Client: A phenylalanine sits beside an acidic patch on the strands of my target, an aldehyde-activating protein. How does a nanobody meet that surface?

The target is: MNLEKCKCQNLPIDYSNFDSENFVGIDKTNGRFGEVTIRHCKNCNSFWIRYFVEYESFSESGRWFTGIIKENDIKEITPENSVEYIRSLDWYFYGGSYFRTTGKKGHGRVRVDL

The starting nanobody is: EVQLVESGGGLVQPGGSLRLSCVGSGRNFSRYSIGWYRQAPGQEPEFLARIFTGDYTKYADSVKGRFTISRDLAKSTVYLQMDYLKPEDTAVYYCNARNPFTGKEAWGQGTQVTVSS

Predicted starting complex, target first:
């Protein structure tokens, strides 16, 4: 059996596992103003992309998506390609008031639009 | 984490102007996005404006052209300049800070704005 995965992959996400933050930018695609950040896990040295969006005119519209960035991809990530990047991962975590969860594993389509 | 204090509310006549301040305490205020909301009695809270990390701004359609959000990082302060005020702008105004890295939010206590003759 494989070694146990890092605790940074436990849900709900414990942000104390992370020791650096990089603000990538704002994804304006379709007018959604997604906030894109990258975090570093101090335990396993993985880097995690995070995409957050909410629609201010709707309550419970907030949603976030986060997944492990594959080695050598960090410099390729832009606000505009981040949704497609997350969609391409084998899996990602998602949550927020829109999904009524503090964290769940998903894959495929990243539900960022209305 | 971060604590927010709003100020600058008060009584103003229709057509007047008012500048609200949201002063943040705590490290790394510059990395937060800061939004302004308001709530009138019996109404749902209403988004007004947000300034993101890197000074990107977003406005609700209802206040575009009348309200301006800005930030002074040296003073750890975000401002909401409100021009051409109308009686329907009467509400308690709140600032909100969101950490874009964790999603955690903080709210101020609110400041009353009353627009009346």
């Amino acid at each position: 059996m494989n070694l146990e995965k890092c605790k940074c992959q436990n849900l709900p996400i414990d942000y104390s596992n992370f020791d650096s933050e990089n603000f990538v930018g704002i994804d304006k695609t379709n007018g959604r103003f997604g906030e894109v950040t990258i975090r570093h896990c101090k335990n396993c040295n993985s880097f995690w992309i995070r995409y957050f969006v909410e629609y201010e005119s709707f309550s419970e519209s907030g949603r976030w998506f986060t997944g492990i960035i594959k080695e050598n991809d960090i410099k390729e990530i832009t606000p505009e390609n981040s949704v497609e990047y997350i969609r391409s991962l084998d899996w990602y975590f998602y949550g927020g008031s829109y999904f009524r969860t503090t964290g769940k594993k998903g894959h495929g389509r990243v539900r960022v639009d209305l | 984490e971060v604590q927010l204090v709003e100020s600058g509310g008060g009584l103003v006549q229709p057509g007047g102007s008012l500048r609200l301040s949201c002063v943040g305490s705590g490290r790394n205020f510059s990395r937060y996005s800061i939004g302004w909301y308001r709530q009138a009695p019996g109404q749902e809270p209403e988004f007004l404006a947000r300034i993101f990390t890197g000074d990107y701004t977003k406005y609700a359609d209802s206040v575009k052209g009348r309200f301006t959000i800005s930030r002074d990082l040296a003073k750890s302060t975000v401002y909401l300049q409100m021009d051409y005020l109308k009686p329907e702008d009467t509400a308690v105004y709140y600032c909100n800070a969101r950490n874009p890295f964790t999603g955690k939010e903080a709210w101020g206590q609110g400041t009353q704005v009353t627009v009346s003759s």

Consultant: That residue is target Phe23, touched by binder Thr53 in CDR2 and Pro100 and Phe101 in CDR3. Nearby, binder Arg98 forms salt bridges with target Glu35 and Glu54. Numbering is sequential along each chain, not by an antibody scheme. All structures here are modeled, so every effect on binding is a prediction rather than a measurement.

Client: What happens with Phe52→Leu and Lys104→Tyr in the binder?

Consultant: The design ranks far worse than the start. Binder Phe52 lies against target Ile26, Phe33 and Glu35, while binder Lys104 has no lasting contact. The variant cannot be placed reliably. Losing the broad ring is a plausible cause, but neither substitution is isolated.

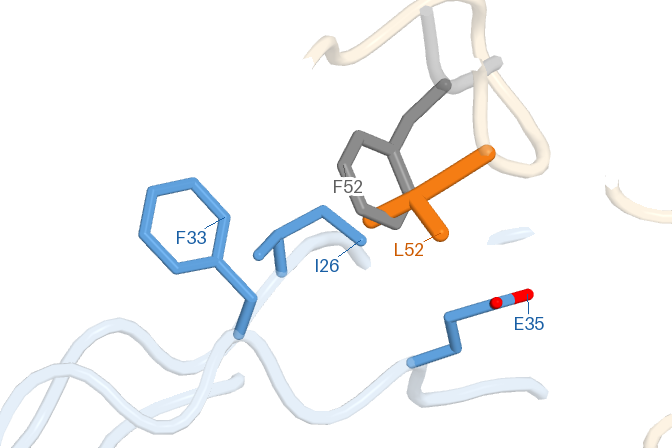
Phe52→Leu is shown with the old side chain gray, the new one orange, and target Ile26, Phe33 and Glu35 blue. The close-ups each come from a single predicted structure, whose polar contacts are dashed; the text follows the consensus of the predictions, so the two can differ.

Client: What about Tyr56→Asp with Lys58→Glu?

Consultant: Predicted binding is much weaker than at the start. Binder Tyr56 rests on target Ile26 and Lys28, and binder Lys58 on target Phe33. With both replaced, no dependable binding mode emerges, perhaps because the acidic site repels the added negative charge.

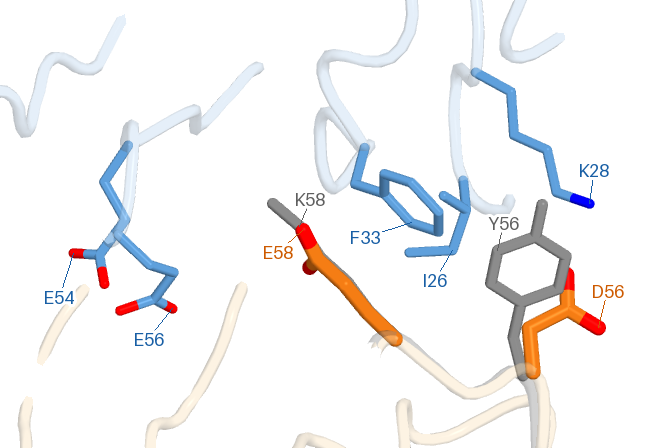
Tyr56→Asp and Lys58→Glu are laid onto the earlier pose, near target Ile26, Lys28, Phe33 and Glu56.

Client: And Thr53→Leu?

Consultant: It ranks better and becomes the best design so far. Both side chains touch target Phe23, but the larger, nonpolar leucine probably suits that ring better. Binder Tyr56 also shifts from target Lys28 to Phe23. The gain comes even though binder Pro100 leaves that ring and binder Ser33 loses its hydrogen bond to target Glu35.

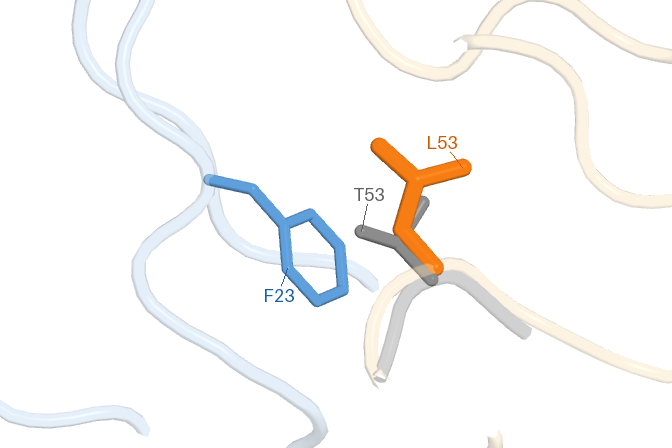
Thr53→Leu is shown beside target Phe23.

Client: Keeping Leu53, what does Ser30→Glu do?

Consultant: Predicted binding is essentially unchanged, so serine stays. Neither residue at this CDR1 position holds a contact with the target. Elsewhere, binder Tyr56 regains target Lys28 and binder Lys58 leans on target Glu56, with no evident benefit.

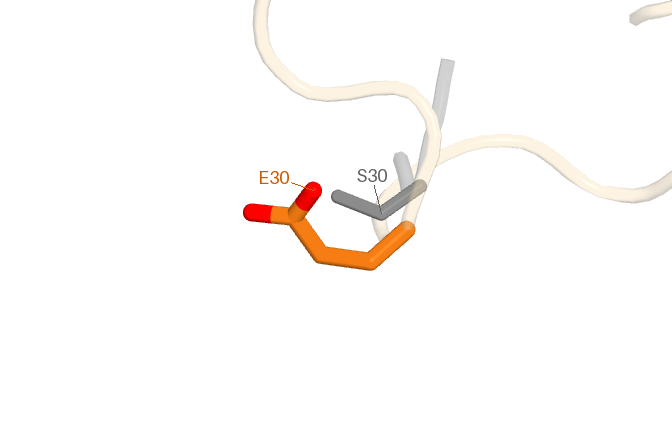
Ser30→Glu is shown with no target residue close enough to draw.

Client: How about Pro100→Glu with Thr102→Val?

Consultant: The pair is expected to hurt greatly. In the best design so far, binder Pro100 makes a backbone hydrogen bond to target Arg50, and binder Thr102 makes one to target Tyr15 while resting against it. The variant has no reliable placement. Proline may hold CDR3 in shape, though either substitution could be responsible.

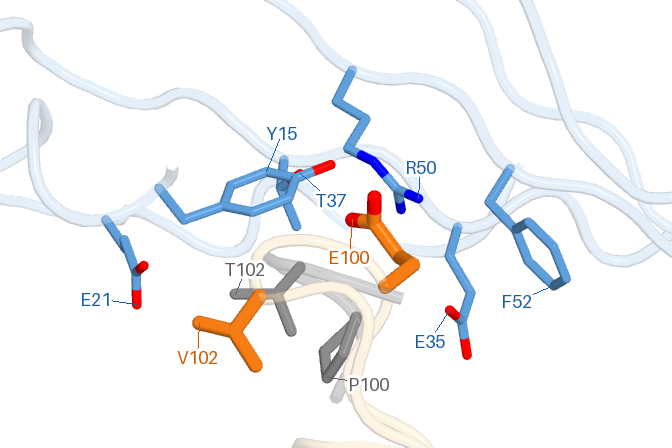
Pro100→Glu and Thr102→Val are laid onto the earlier pose, near target Tyr15, Glu35 and Arg50.

Client: What does Phe101→Ile do?

Consultant: Predicted binding is sharply reduced. Binder Phe101 spreads across target Glu21, Asn22, Phe23 and Thr37, with a backbone hydrogen bond to target Arg39. Isoleucine yields no convincing complex. It is hydrophobic too, but its branched shape probably cannot replace a flat ring.

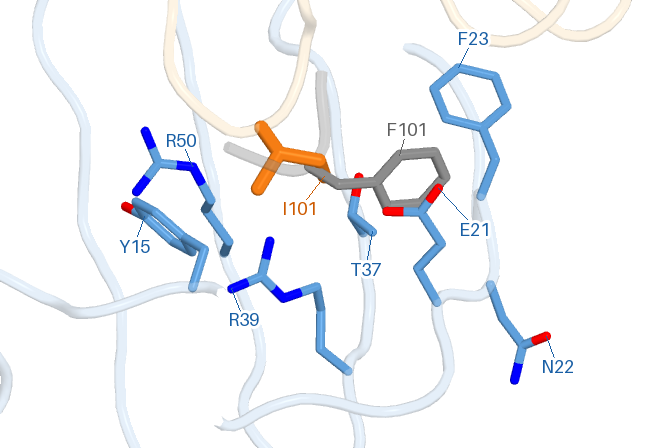
Phe101→Ile is shown among target Glu21, Asn22, Phe23, Thr37 and Arg39.

Client: And Phe52→Tyr?

Consultant: It ranks about level with the best design so far and is not kept. Tyrosine touches the same target residues, Ile26, Phe33 and Glu35, suggesting that the ring does the work and the hydroxyl adds little.

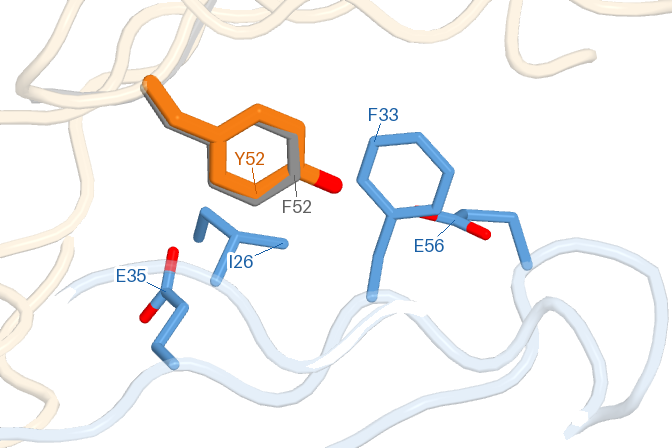
Phe52→Tyr is shown with target Ile26, Phe33, Glu35 and Glu56.

Client: What comes of Arg98→Gln?

Consultant: That design ranks far worse. Binder Arg98 pairs with target Glu35 and Glu54 and lies against the target's own Phe52. Glutamine is shorter and neutral, so it cannot form those salt bridges, which may be why the nanobody's position becomes uncertain.

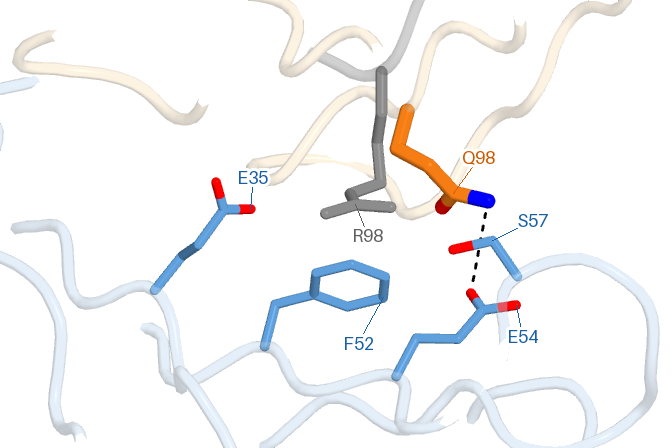
Arg98→Gln is shown with target Glu35, Phe52 and Glu54.

Client: What about Tyr56→Asp and Lys58→Glu now that Leu53 is present?

Consultant: Predicted binding is again much weaker. Here binder Tyr56 touches target Phe23 and Ile26, while binder Lys58 touches target Phe33 and forms a salt bridge with target Glu56. The variant lacks a trustworthy pose, and reversing the charge opposite that glutamate is a likely reason.

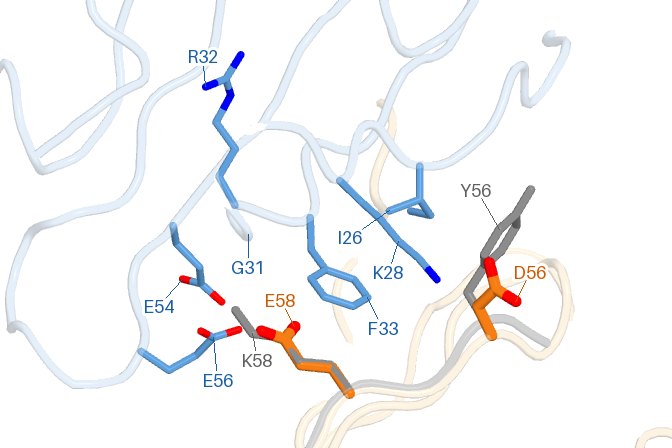
Tyr56→Asp and Lys58→Glu are overlaid on the earlier pose, beside target Ile26, Lys28, Phe33 and Glu56.

Client: And Asp55→Gly with Tyr56→Asp?

Consultant: Predicted binding is improved, making this the best design so far, with Leu53, Gly55 and Asp56 carried forward. Binder Asp56 gives up the tyrosine's contact with target Phe23, keeps target Ile26, and gains packing and a salt bridge with target Lys28. Binder position 55 has no stable contact before or after. The new charge pair may explain the gain, but glycine could also relax the loop, so the credit belongs to the two together.

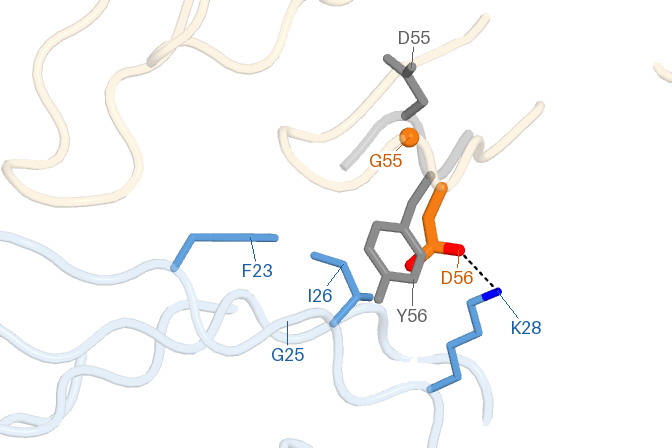
Asp55→Gly and Tyr56→Asp are shown with target Phe23, Ile26 and Lys28.

Client: From there, what does Phe101→Leu do?

Consultant: It is expected to hurt badly. Leucine still reaches target Glu21 and Thr37 and adds a backbone hydrogen bond to target Arg50, but loses target Asn22 and Phe23. Binder Arg98 now presses on target Glu54, and binder Glu105 brings a like charge near that same residue. As with isoleucine, an aliphatic side chain seems unable to stand in for the ring.

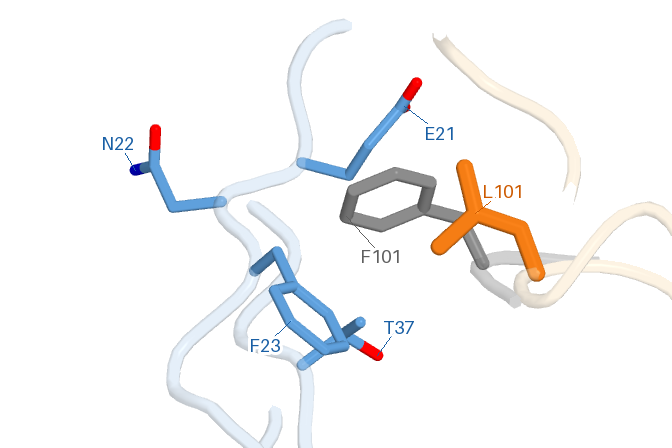
Phe101→Leu is shown against target Glu21, Asn22, Phe23 and Thr37.

Client: What about Leu53→Thr with Asp56→Tyr?

Consultant: This ranks far worse than the best design so far. It removes the leucine on target Phe23 and the aspartate paired with target Lys28, and no credible pose remains. The variant is simply the starting nanobody with Gly55, which suggests that the glycine is no help by itself.

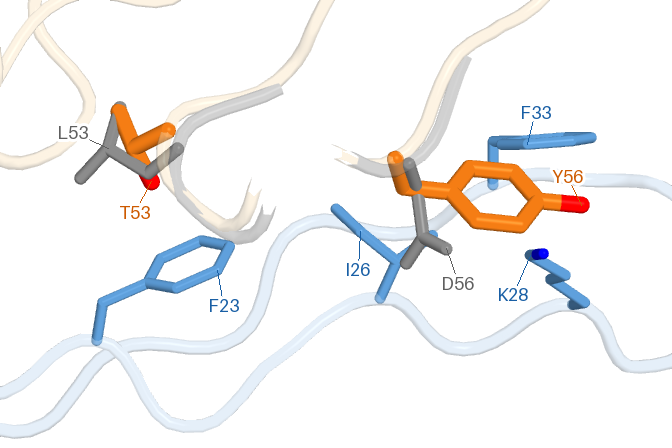
Leu53→Thr and Asp56→Tyr are laid onto the earlier pose, near target Phe23, Ile26 and Lys28.

Client: How does Thr102→Ile fare?

Consultant: Predicted binding is weaker. Either side chain rests on target Tyr15, and binder Pro100 gains a contact with target Glu35. The contacts do not explain the decline.

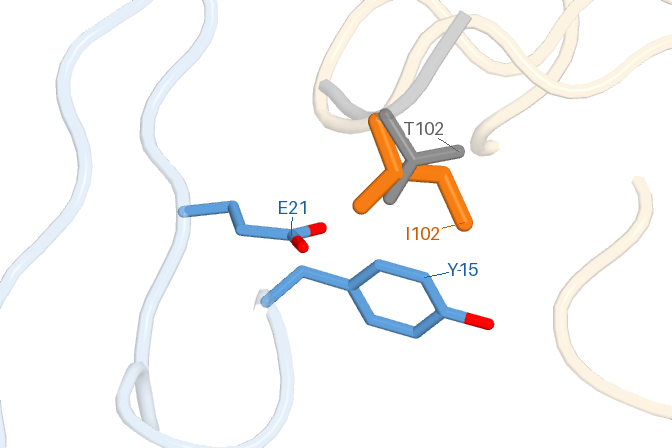
Thr102→Ile is shown with target Tyr15 and Glu21.

Client: And Phe52→Tyr together with Lys58→Glu?

Consultant: Predicted binding is greatly reduced. The nanobody adopts another pose, with its residue 52 leaving target Ile26, Phe33 and Glu35 for target Lys75 and Glu76. Binder Glu58 finds no lasting partner, where lysine has target Phe33 and Glu56. Since Tyr52 alone is neutral in an earlier design, the charge reversal is the likelier cause.

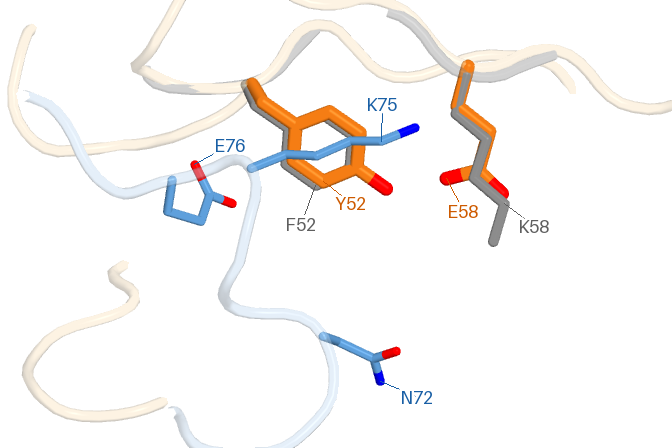
Phe52→Tyr and Lys58→Glu are shown with the old binder laid onto the new pose, near target Asn72, Lys75 and Glu76.

Client: What happens with Thr102→Phe?

Consultant: The design ranks far worse. The new ring still meets target Tyr15, but neighboring binder Phe101 loses target Asn22 and Phe23, as though the bulk displaces it. Binder Tyr37 gains target Glu56, binder Pro100 gains target Glu35, and binder Phe101 adds a backbone hydrogen bond to target Arg50, yet these apparently fail to compensate.

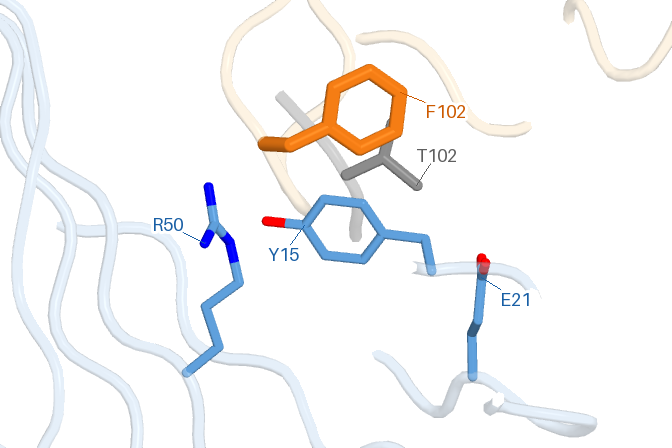
Thr102→Phe is shown with target Tyr15, Glu21 and Arg50.

Client: What about Asp56→Thr with Lys58→Arg?

Consultant: Together they are expected to hurt. Binder Thr56 touches target Ile26 and Phe33, and binder Arg58 stays on that phenylalanine, but the salt bridges to target Lys28 and Glu56 both disappear. That loss probably outweighs a regained backbone hydrogen bond from binder Phe101 to target Arg39.

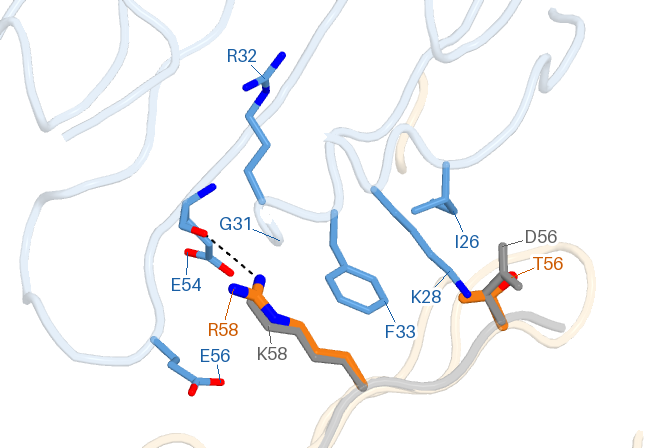
Asp56→Thr and Lys58→Arg are shown with target Ile26, Lys28, Phe33 and Glu56.

Client: And Phe52→Tyr with Pro100→Gln?

Consultant: It ranks worse. Binder Tyr52 keeps the phenylalanine's contacts. Binder Gln100 touches target Phe23 and Glu35 and hydrogen bonds to the latter, but loses proline's backbone bond to target Arg50. Binder Glu105 also approaches the like-charged target Glu54. A change in CDR3 shape may be the cost, although the glutamine is not tested alone.

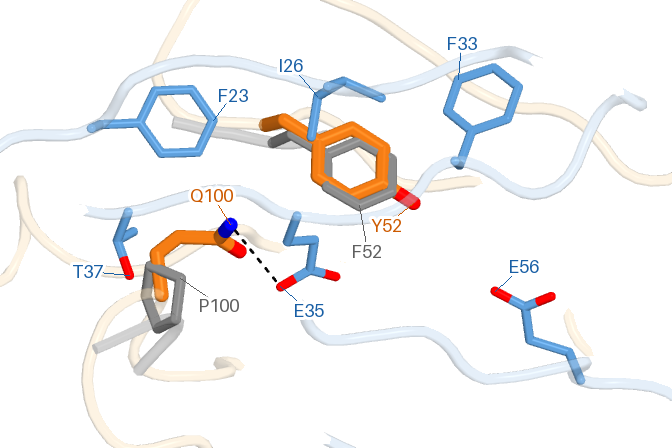
Phe52→Tyr and Pro100→Gln are shown with target Phe23, Ile26, Phe33 and Glu35.

Client: What does Arg98→Tyr do?

Consultant: Predicted binding is far weaker, and the complex has no well-defined arrangement. Tyrosine could in principle lie against target Phe52, but it cannot replace arginine's salt bridges to target Glu35 and Glu54. Taken with the glutamine result, this points to a need for positive charge.

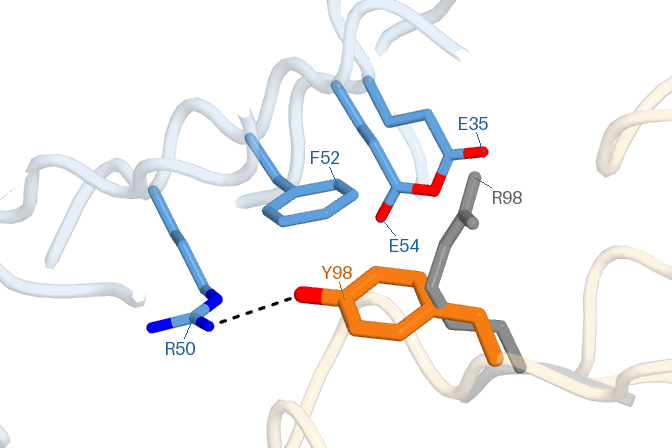
Arg98→Tyr is shown with target Glu35, Arg50, Phe52 and Glu54.

Client: How about Lys58→Arg with Thr102→Trp?

Consultant: That combination ranks far worse. Binder Arg58 keeps target Phe33 and the salt bridge to target Glu56, adding a hydrogen bond to the backbone of target Gly31. Binder Trp102 keeps target Tyr15 and both touches and hydrogen bonds to target Glu21. Binder Pro100 gains target Glu35, while binder Asp56 loses target Ile26. These contacts hardly explain so large a drop, though it fits the other large residues tried at binder position 102.

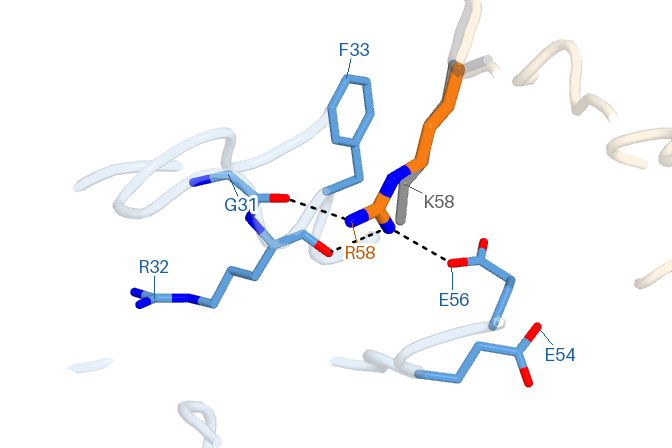
Lys58→Arg is shown with target Gly31, Phe33 and Glu56.

Client: Which design is best overall?

Consultant: The one carrying Thr53→Leu, Asp55→Gly and Tyr56→Asp. Its predicted binding is far stronger than the start's, and its interface is modeled with confidence.

Its sequence is: EVQLVESGGGLVQPGGSLRLSCVGSGRNFSRYSIGWYRQAPGQEPEFLARIFLGGDTKYADSVKGRFTISRDLAKSTVYLQMDYLKPEDTAVYYCNARNPFTGKEAWGQGTQVTVSS

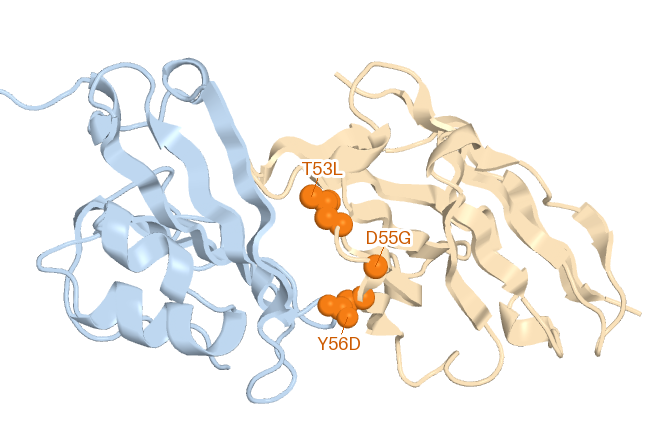
The whole final complex is shown with the target pale blue, the binder pale orange, and side chains that differ from the start as orange spheres.

Client: So what does this target want from a binder?

Consultant: The predictions favor aromatic and nonpolar packing flanked by matched charges. In the binder's CDR3, that means Phe101 across target Glu21, Asn22, Phe23 and Thr37, and a positive Arg98 facing target Glu35 and Glu54. They also favor keeping binder Pro100, with its backbone bond to target Arg50, and the small binder Thr102 against target Tyr15.

In CDR2, they favor phenylalanine or tyrosine at 52 over target Ile26, Phe33 and Glu35, and leucine at 53 on target Phe23. Binder Asp56, accompanied by Gly55, pairs with target Lys28, and binder Lys58 with target Glu56. Binder Arg31 and Phe47 also meet target Glu21 and Glu56, respectively, though their importance is untested.

Within the binder, the predictions argue against a neutral residue at 98, an aliphatic one at 101 and extra bulk at 102. Glutamate at 58 and replacements for Pro100 also look unfavorable, although that evidence comes only from paired substitutions.